# A minibinder for an RNA polymerase subunit H/Rpb5 domain

The target was an RNA polymerase subunit H/Rpb5 C-terminal domain-containing protein from a viral metagenome.

Target sequence: MEKAYETCVEMIKQRGYVIIDQDDERILATRKNRSTGIEEQICVFLTNASKFNVESIQEYISMMKKMDVWHCIIVYRDNATPVAKKIVEELKDMVIELFTEEELQYNITKHYLVPKHEIAYKRSTVGCVNFKKKYSDNIPIILKNDPISRFYGYERGDIIKVTRKNGYVMYRIVK

Starting binder: SPYEKFKKYADKLMKRGDKPTEKEKKKLRKLLNEVLEDVFDEMDDDDYYDYGYYDDYDKLLLLIKKYGYRVIIMLQLLP

Predicted starting complex, target first:
């Protein structure tokens, strides 16, 4: 879990957060939404639990409500049940992201085969609307569930700028 | 299987804990090419229609999808 913890610190910093509190099992971080000026908080929970199930979700939701945090990342040791994954994906009032310890053993954005990815236009912004008008036909796709999309927490509709090592730039839309 | 041969050799090198020699990297790359050939042989023709999209990053994504995230660590032996 130590390597996964280190990767989590890098991941939330690369998402633009500043850590405000942390211990061995929990990281609390904040960032300012540049469009609204509102502070957004995220909490990372790291657990040695071998299985993530429906009961786990209810416990984490309760903790999030007590902390007044509405976005979390949960790192667990083994795979979540299919039912648990579906419940997390269908939550409307909060965001829960699930990662296994194995997925976070290495910061994938630093891998030599992985080109630079960054949000070019956030979904529902004027820039995103204008980009879609200009390139209205087949914008290449990156899936929301791709490892890079999950690392950065991309949302459907985001426009991603991908810069390869030779300087070639392409854009993808998150689906 | 080609993947099991690749994994066994990569695991051996990682257990040793030091940097692979260039000869060892060459063998590892040869085994990796056999894994990739096996993956591409299993793909349908429709999956092959965009050859220009199968650069090194796309190959990494295919390997992760088929064999899991451990492949990322094994590939770090190669640079």
């Amino acid at each position: 879990m130590e390597k996964a913890y280190e990767t989590c610190v890098e991941m939330i910093k690369q998402r633009g957060y500043v850590i405000i509190d942390q211990d061995d099992e929990r990281i609390l971080a904040t960032r300012k939404n540049r469009s609204t000026g509102i502070e957004e908080q995220i909490c990372v929970f790291l657990t040695n639990a071998s299985k993530f199930n429906v009961e786990s979700i209810q416990e984490y939701i309760s903790m999030m409500k007590k902390m007044d945090v509405w976005h979390c990342i949960i790192v667990y040791r083994d795979n979540a049940t299919p039912v648990a994954k579906k419940i997390v994906e269908e939550l409307k009032d909060m965001v829960i992201e699930l990662f296994t310890e194995e997925e976070l053993q290495y910061n994938i954005t630093k891998h030599y085969l992985v080109p630079k990815h960054e949000i070019a236009y956030k979904r529902s912004t004027v820039g995103c609307v204008n980009f879609k008008k200009k390139y209205s036909d087949n914008i290449p796709i990156i899936l929301k569930n791709d490892p890079i999309s999950r690392f950065y927490g991309y949302e459907r509709g985001d426009i991603i700028k991908v810069t390869r090592k030779n300087g070639y730039v392409m854009y993808r839309i998150v689906k | 299987s080609p993947y099991e041969k690749f994994k066994k050799y990569a695991d051996k090198l990682m257990k040793r804990g030091d940097k692979p020699t260039e000869k060892e990297k060459k063998k590892l790359r040869k085994l990796l090419n056999e894994v990739l050939e096996d993956v591409f042989d299993e793909m349908d023709d429709d999956d092959y229609y965009d050859y220009g999209y199968y650069d090194d990053y796309d190959k990494l994504l295919l390997l992760i999808k088929k064999y899991g995230y451990r492949v990322i660590i094994m590939l770090q032996l190669l640079p």

All structures and outcomes here were computed, so they reflect predicted interface quality without support from experiment.

## The binder's helices 4 and 5

Trial 1 introduced K65L, and the predicted interaction with the target weakened sharply. The binder's Lys65, in helix 4, had made no lasting contact with the target, yet the leucine variant could not be placed with confidence. The contacts did not explain the loss, and the starting sequence remained the working design.

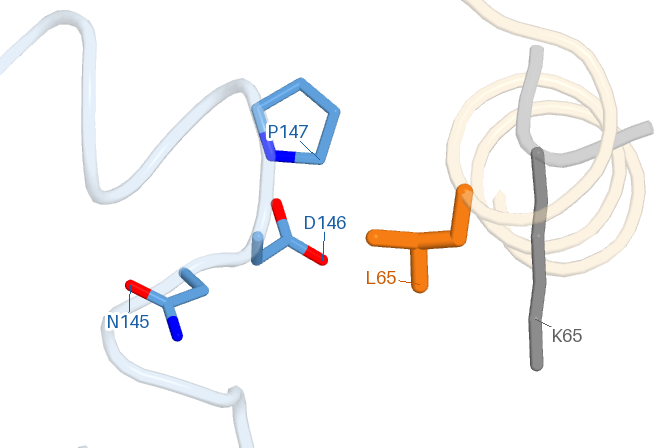
K65L, with the old side chain in gray, the new one in orange, and target residues Asn145, Asp146 and Pro147 in blue. In every panel, a dashed line is a polar contact in that particular model; a bond that most other predictions lack is treated as absent in the text.

Trial 2 paired I72K with L75F, and the prediction was, in a word, worse. In helix 5, the binder's Ile72 had rested against the target's Tyr106, Ile108 and His111. Lysine kept only Tyr106 and lost the backbone hydrogen bond to His111. At binder position 75, phenylalanine retained leucine's contact with His111 and added Tyr106, but gave up a backbone hydrogen bond to the target's Tyr112. The binder shifted, touching Tyr112 through its Arg29 and Leu32 while helix 4 lost some packing. Either the new charge or the larger ring could have displaced it, and neither was kept.

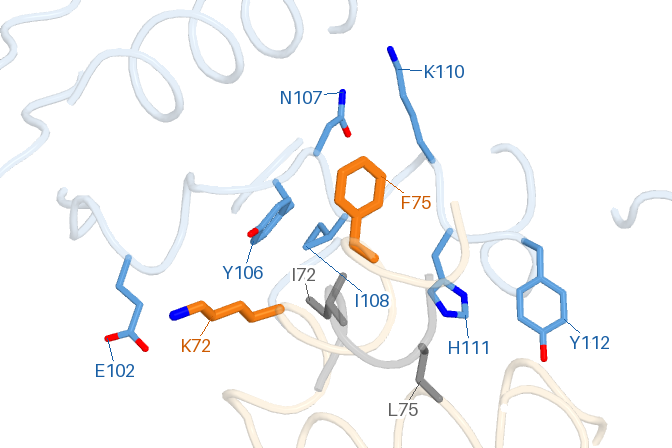
I72K and L75F, shown with target residues including Tyr106, Ile108, His111 and Tyr112.

Under L75I, in trial 3, the predicted affinity rose. Isoleucine lacked leucine's backbone hydrogen bond to the target's Tyr112, but packed against both that tyrosine and His111. Next door, the binder's Gln76 gained a hydrogen bond to the backbone of Tyr112. The two side chains are the same size, so branching nearer the backbone probably suited this aromatic surface. L75I entered the working design.

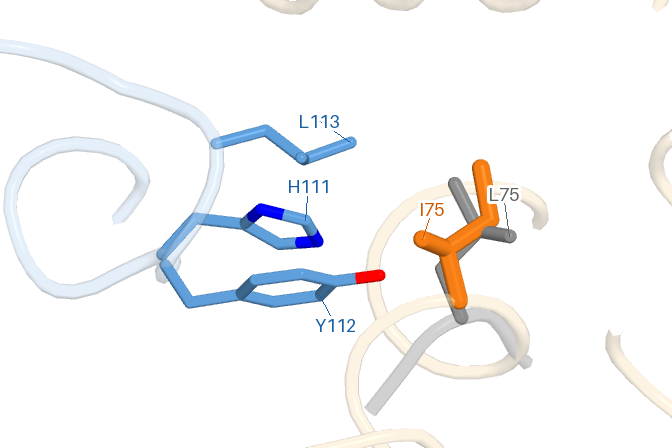
L75I beside the target's His111, Tyr112 and Leu113.

Following Q76E, in trial 4, the binder was predicted to bind more weakly. Its Gln76 had packed against and hydrogen-bonded to the target's Tyr106 and His111. Glutamate preserved those bonds but lost the one to the backbone of Tyr112, and neither it nor the binder's Ile75 still packed on His111. An amide can donate a hydrogen bond where a carboxylate cannot, which may have been the difference. Glutamine stayed.

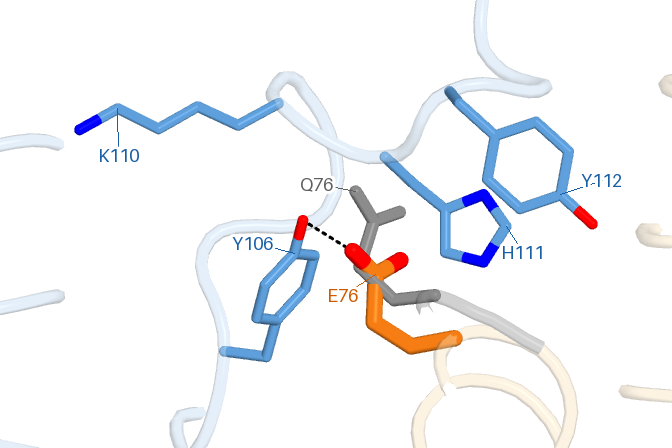
Q76E with the target's Tyr106, Lys110, His111 and Tyr112.

In trial 5, the outcome of I73Y with Q76E was a strongly destabilized complex in the model. The binder's Ile73 had only grazed the target's Tyr106, whereas tyrosine lay against Gln105 and Tyr106 and hydrogen-bonded to the backbone of Glu102. The binder's Glu76, however, held on to Tyr106 alone, losing the target's His111 and Tyr112. The drop exceeded that for Q76E by itself, suggesting that the bulky tyrosine added to the harm despite its new contacts. Both were discarded.

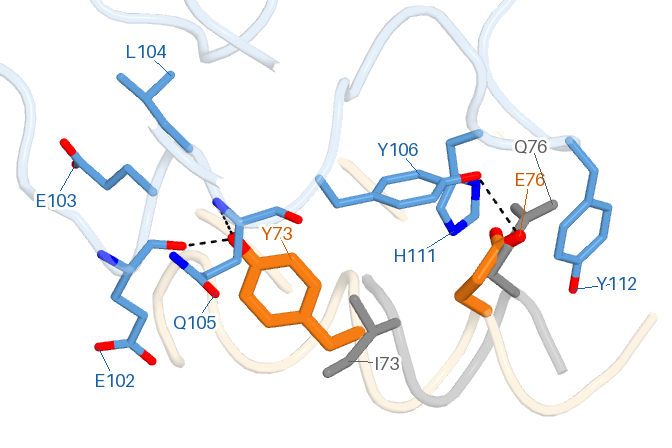
I73Y and Q76E, with target residues including Glu102, Gln105, Tyr106 and His111.

## The binder's helices 2, 3 and 5

Once E22K and F40Y were introduced in trial 6, the predicted interaction persisted essentially unaltered. Both positions lay in helix 2, and neither engaged the target steadily before or after, consistent with the neutral result. The working design did not change.

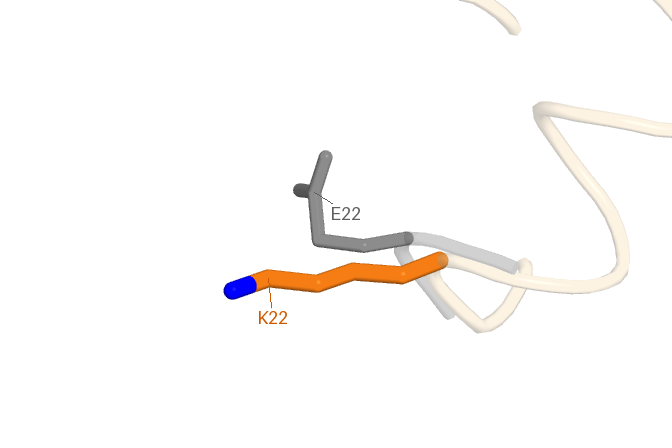
E22K, with no target residue near enough to draw.

Trial 7 combined D50A with I72A, and the prediction, in short, was far better. In helix 3, the binder's Asp50 had had no steady partner, but alanine settled against the target's Ile141 and Leu143. Its neighbours joined in: Tyr49 packed on the target's Ile141, and Tyr51 both packed on and hydrogen-bonded to the target's Asp146. Removing a carboxylate plausibly let the helix approach a hydrophobic patch with an acidic edge.

In helix 5, Ala72 kept the backbone hydrogen bond to the target's His111 but surrendered isoleucine's packing, and the binder's Gln76 lost its hydrogen bond to that histidine. The visible gains thus clustered around position 50, although neither mutation was tested alone. Both joined L75I in the working design.

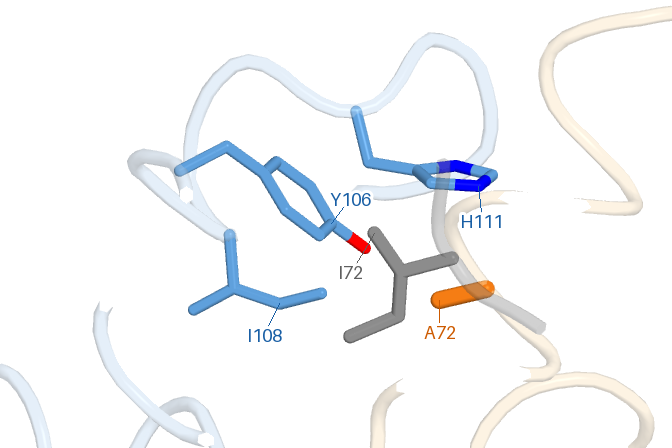
I72A with the target's Tyr106, Ile108 and His111.

Under Y49D and A50D, in trial 8, the computed affinity fell. The binder's Tyr49 and Ala50 had together covered the target's Ile141 and Leu143, and neither aspartate found a lasting contact. The binder's Tyr51 and Tyr53 also let go of the target's Asp146 and Pro140, respectively. This supported the idea that the patch disfavors negative charge, without separating the two positions. The pair was rejected.

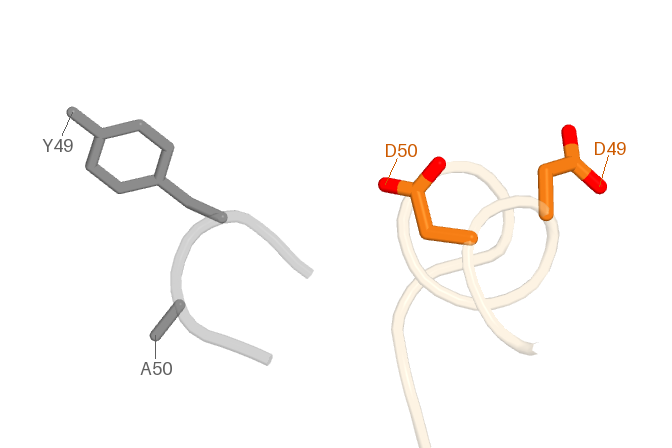
Y49D and A50D, with the old binder laid onto the new pose and no target residue close enough to draw.

## The binder's helix 4 and its flanks

Following Y57F and Y69K, in trial 9, the binder was expected to bind far more weakly. Its Tyr57, in helix 4, had nestled among the target's Val114, Pro115, His117 and Ile148, hydrogen-bonding to His117. Its Tyr69, in helix 5, had lain on the target's Glu103 and Pro147 and hydrogen-bonded to Arg150. The variant gave no reliable pose and was dropped. Losing the hydroxyl at 57 may have mattered, as may replacing the ring at 69 with a positive charge near an arginine.

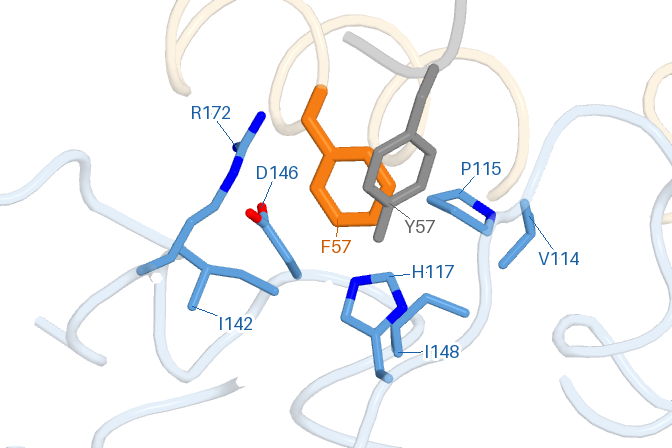
Y57F laid onto the earlier design's pose, with target residues including Val114, Pro115, His117 and Ile148.

In trial 10, the predicted outcome of Y53W with L60K was a much less stable complex. The binder's Tyr53, in a loop, had touched the target's Pro140, and its Leu60, in helix 4, had packed against the target's His111 and Leu113. No trustworthy placement emerged for the variant. Burying a lysine there would probably be costly, but the larger tryptophan could also have contributed. Neither was retained.

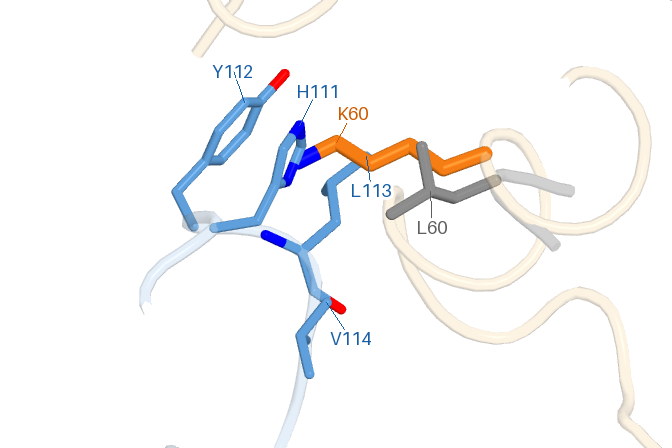
L60K laid onto the earlier design's pose, beside the target's His111, Tyr112, Leu113 and Val114.

Once L61Q and I64S were introduced in trial 11, the modelled interaction weakened greatly. The binder's Leu61 and Ile64 had both pressed on the target's Pro147. Serine scarcely reached that proline, and glutamine only brushed the target's Ile142, Asp146, Ile148 and Arg172. Contacts around helix 3 were reshuffled as well. A proline ring offers a nonpolar face, which these polar replacements presumably covered poorly, and both were set aside.

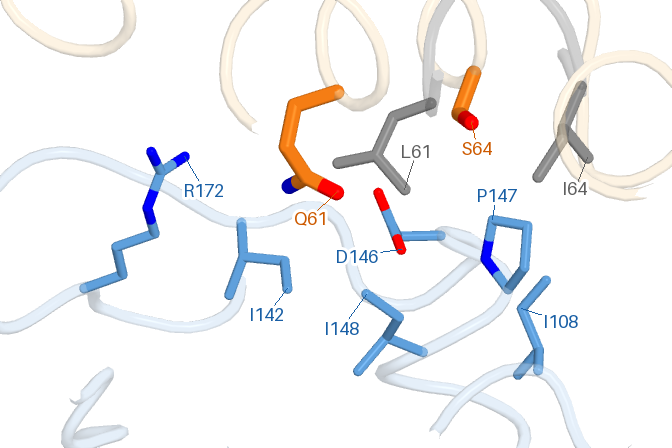
L61Q and I64S, with target residues including Ile142, Asp146, Pro147 and Ile148.

Trial 12 brought L60M and I75S, and the prediction, put briefly, was far worse. In the working design, Leu60 had lain against the target's His111 and Leu113, and Ile75 against the target's Tyr112. The variant's position was too uncertain to assign new contacts. Serine removed hydrophobic surface and methionine added flexibility, so either could have loosened the hold on this target loop. Neither went forward.

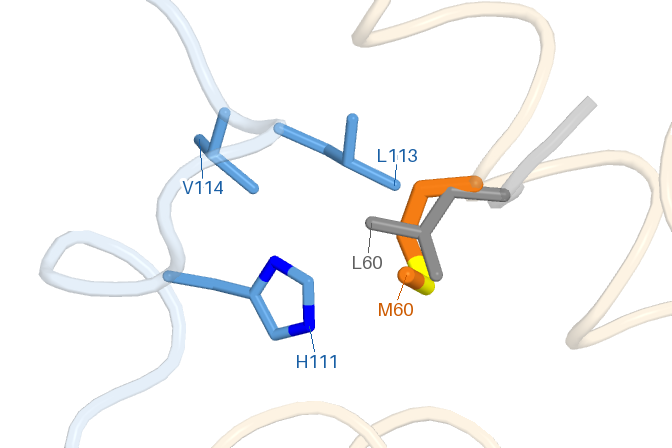
L60M with the target's His111, Leu113 and Val114.

## The binder's helix 3, the following loop and helix 1

Under Y51H and Y53M, in trial 13, the predicted affinity moved downward. Histidine at binder position 51 preserved the hydrogen bond to the target's Asp146 but lost tyrosine's packing on Leu143 and Asp146. Methionine at 53 left the target's Pro140 for its Met170. The hydrogen bond was apparently not enough without the surface that one or both tyrosines supplied, and both tyrosines stayed.

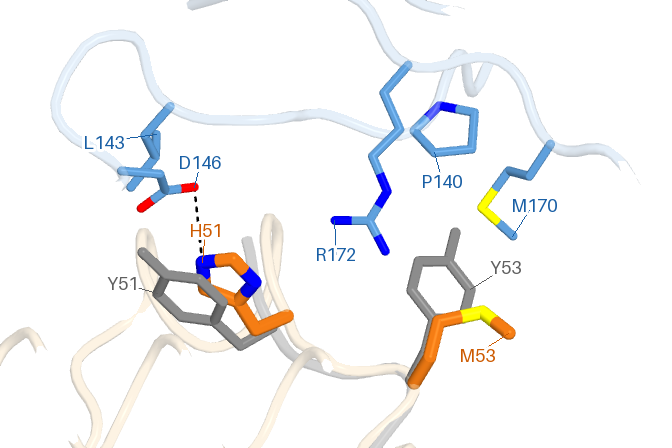
Y51H and Y53M with the target's Pro140, Leu143, Asp146, Met170 and Arg172.

Following D11E, in trial 14, the binder was predicted to bind about as strongly as before. The mutation kept the charge at a helix 1 position where neither residue had a steady target partner. It was not adopted.

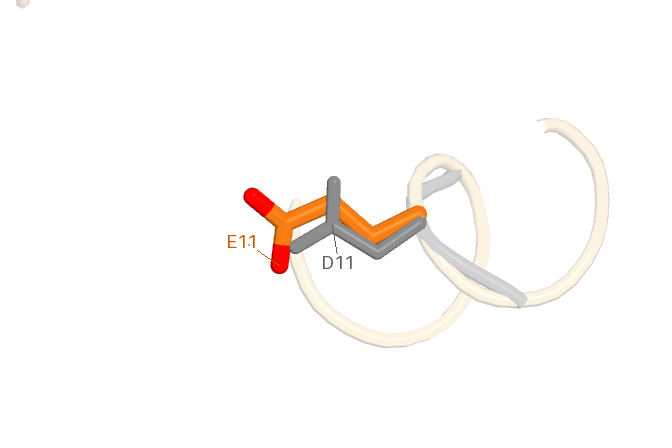
D11E, with no target residue within drawing range.

## Around the target's Pro147

In trial 15, I64M left the computed stability of the complex about the same. Like isoleucine, methionine at this helix 4 position packed on the target's Pro147, and it also reached Ile108. The extra contact brought no clear benefit, so the binder kept Ile64.

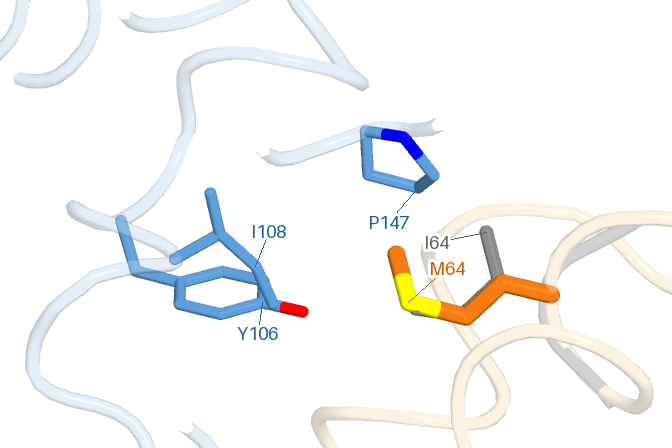
I64M beside the target's Tyr106, Ile108 and Pro147.

Once I64V was introduced in trial 16, the predicted interaction again hardly changed. Valine still met the target's Pro147, and the binder's Tyr69 picked up a contact with the target's Ile108. Position 64 seemed to tolerate nonpolar side chains of different sizes, and the working design stood.

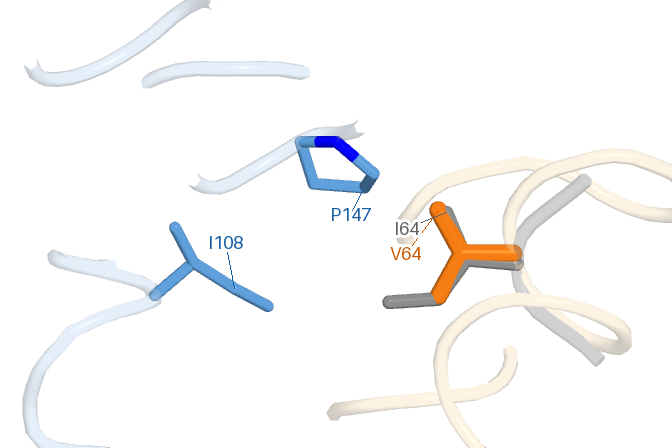
I64V beside the target's Ile108 and Pro147.

## The whole interface

The best design came from trial 7 and carried D50A, I72A and L75I. It was predicted to be far better than the start, with a confidently modelled interface.

Final binder: SPYEKFKKYADKLMKRGDKPTEKEKKKLRKLLNEVLEDVFDEMDDDDYYAYGYYDDYDKLLLLIKKYGYRVAIMIQLLP

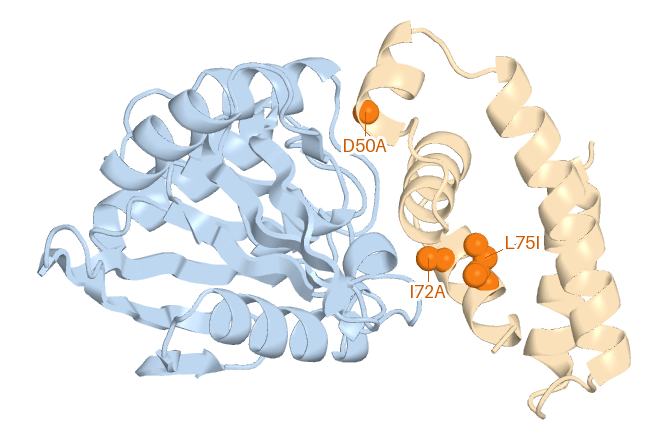
The final complex, with the target in pale blue, the binder in pale orange, and the side chains changed by D50A, I72A and L75I as orange spheres.

The predictions favored a hydrophobic center on the binder's helix 4: Tyr57 against the target's Val114, Pro115, His117 and Ile148, Leu60 against His111 and Leu113, and Leu61 against Pro147, joined there by isoleucine, valine or methionine at 64. Alongside, the binder's Asp55 and Asp58 formed salt bridges with the target's Arg164 and Arg172, although neither was varied.

On one flank, the preferred binder had a small nonpolar residue at 50 among tyrosines at 49, 51 and 53, covering the target's Pro140, Ile141, Leu143 and Asp146. On the other, its Tyr69 reached the target's Pro147 and Arg150, while isoleucine at 75 and a neutral amide at 76 suited the loop bearing His111 and Tyr112. Alanine sufficed at 72, at least together with Ala50.

The predictions disfavored glutamate at binder position 76 and, for unexplained reasons, leucine at 65. On the less direct evidence of paired mutations, they also argued against acids at 49 and 50, lysine at 60, 69 or 72, polar residues at 61, 64 or 75, and aromatic rings at 73 or 75.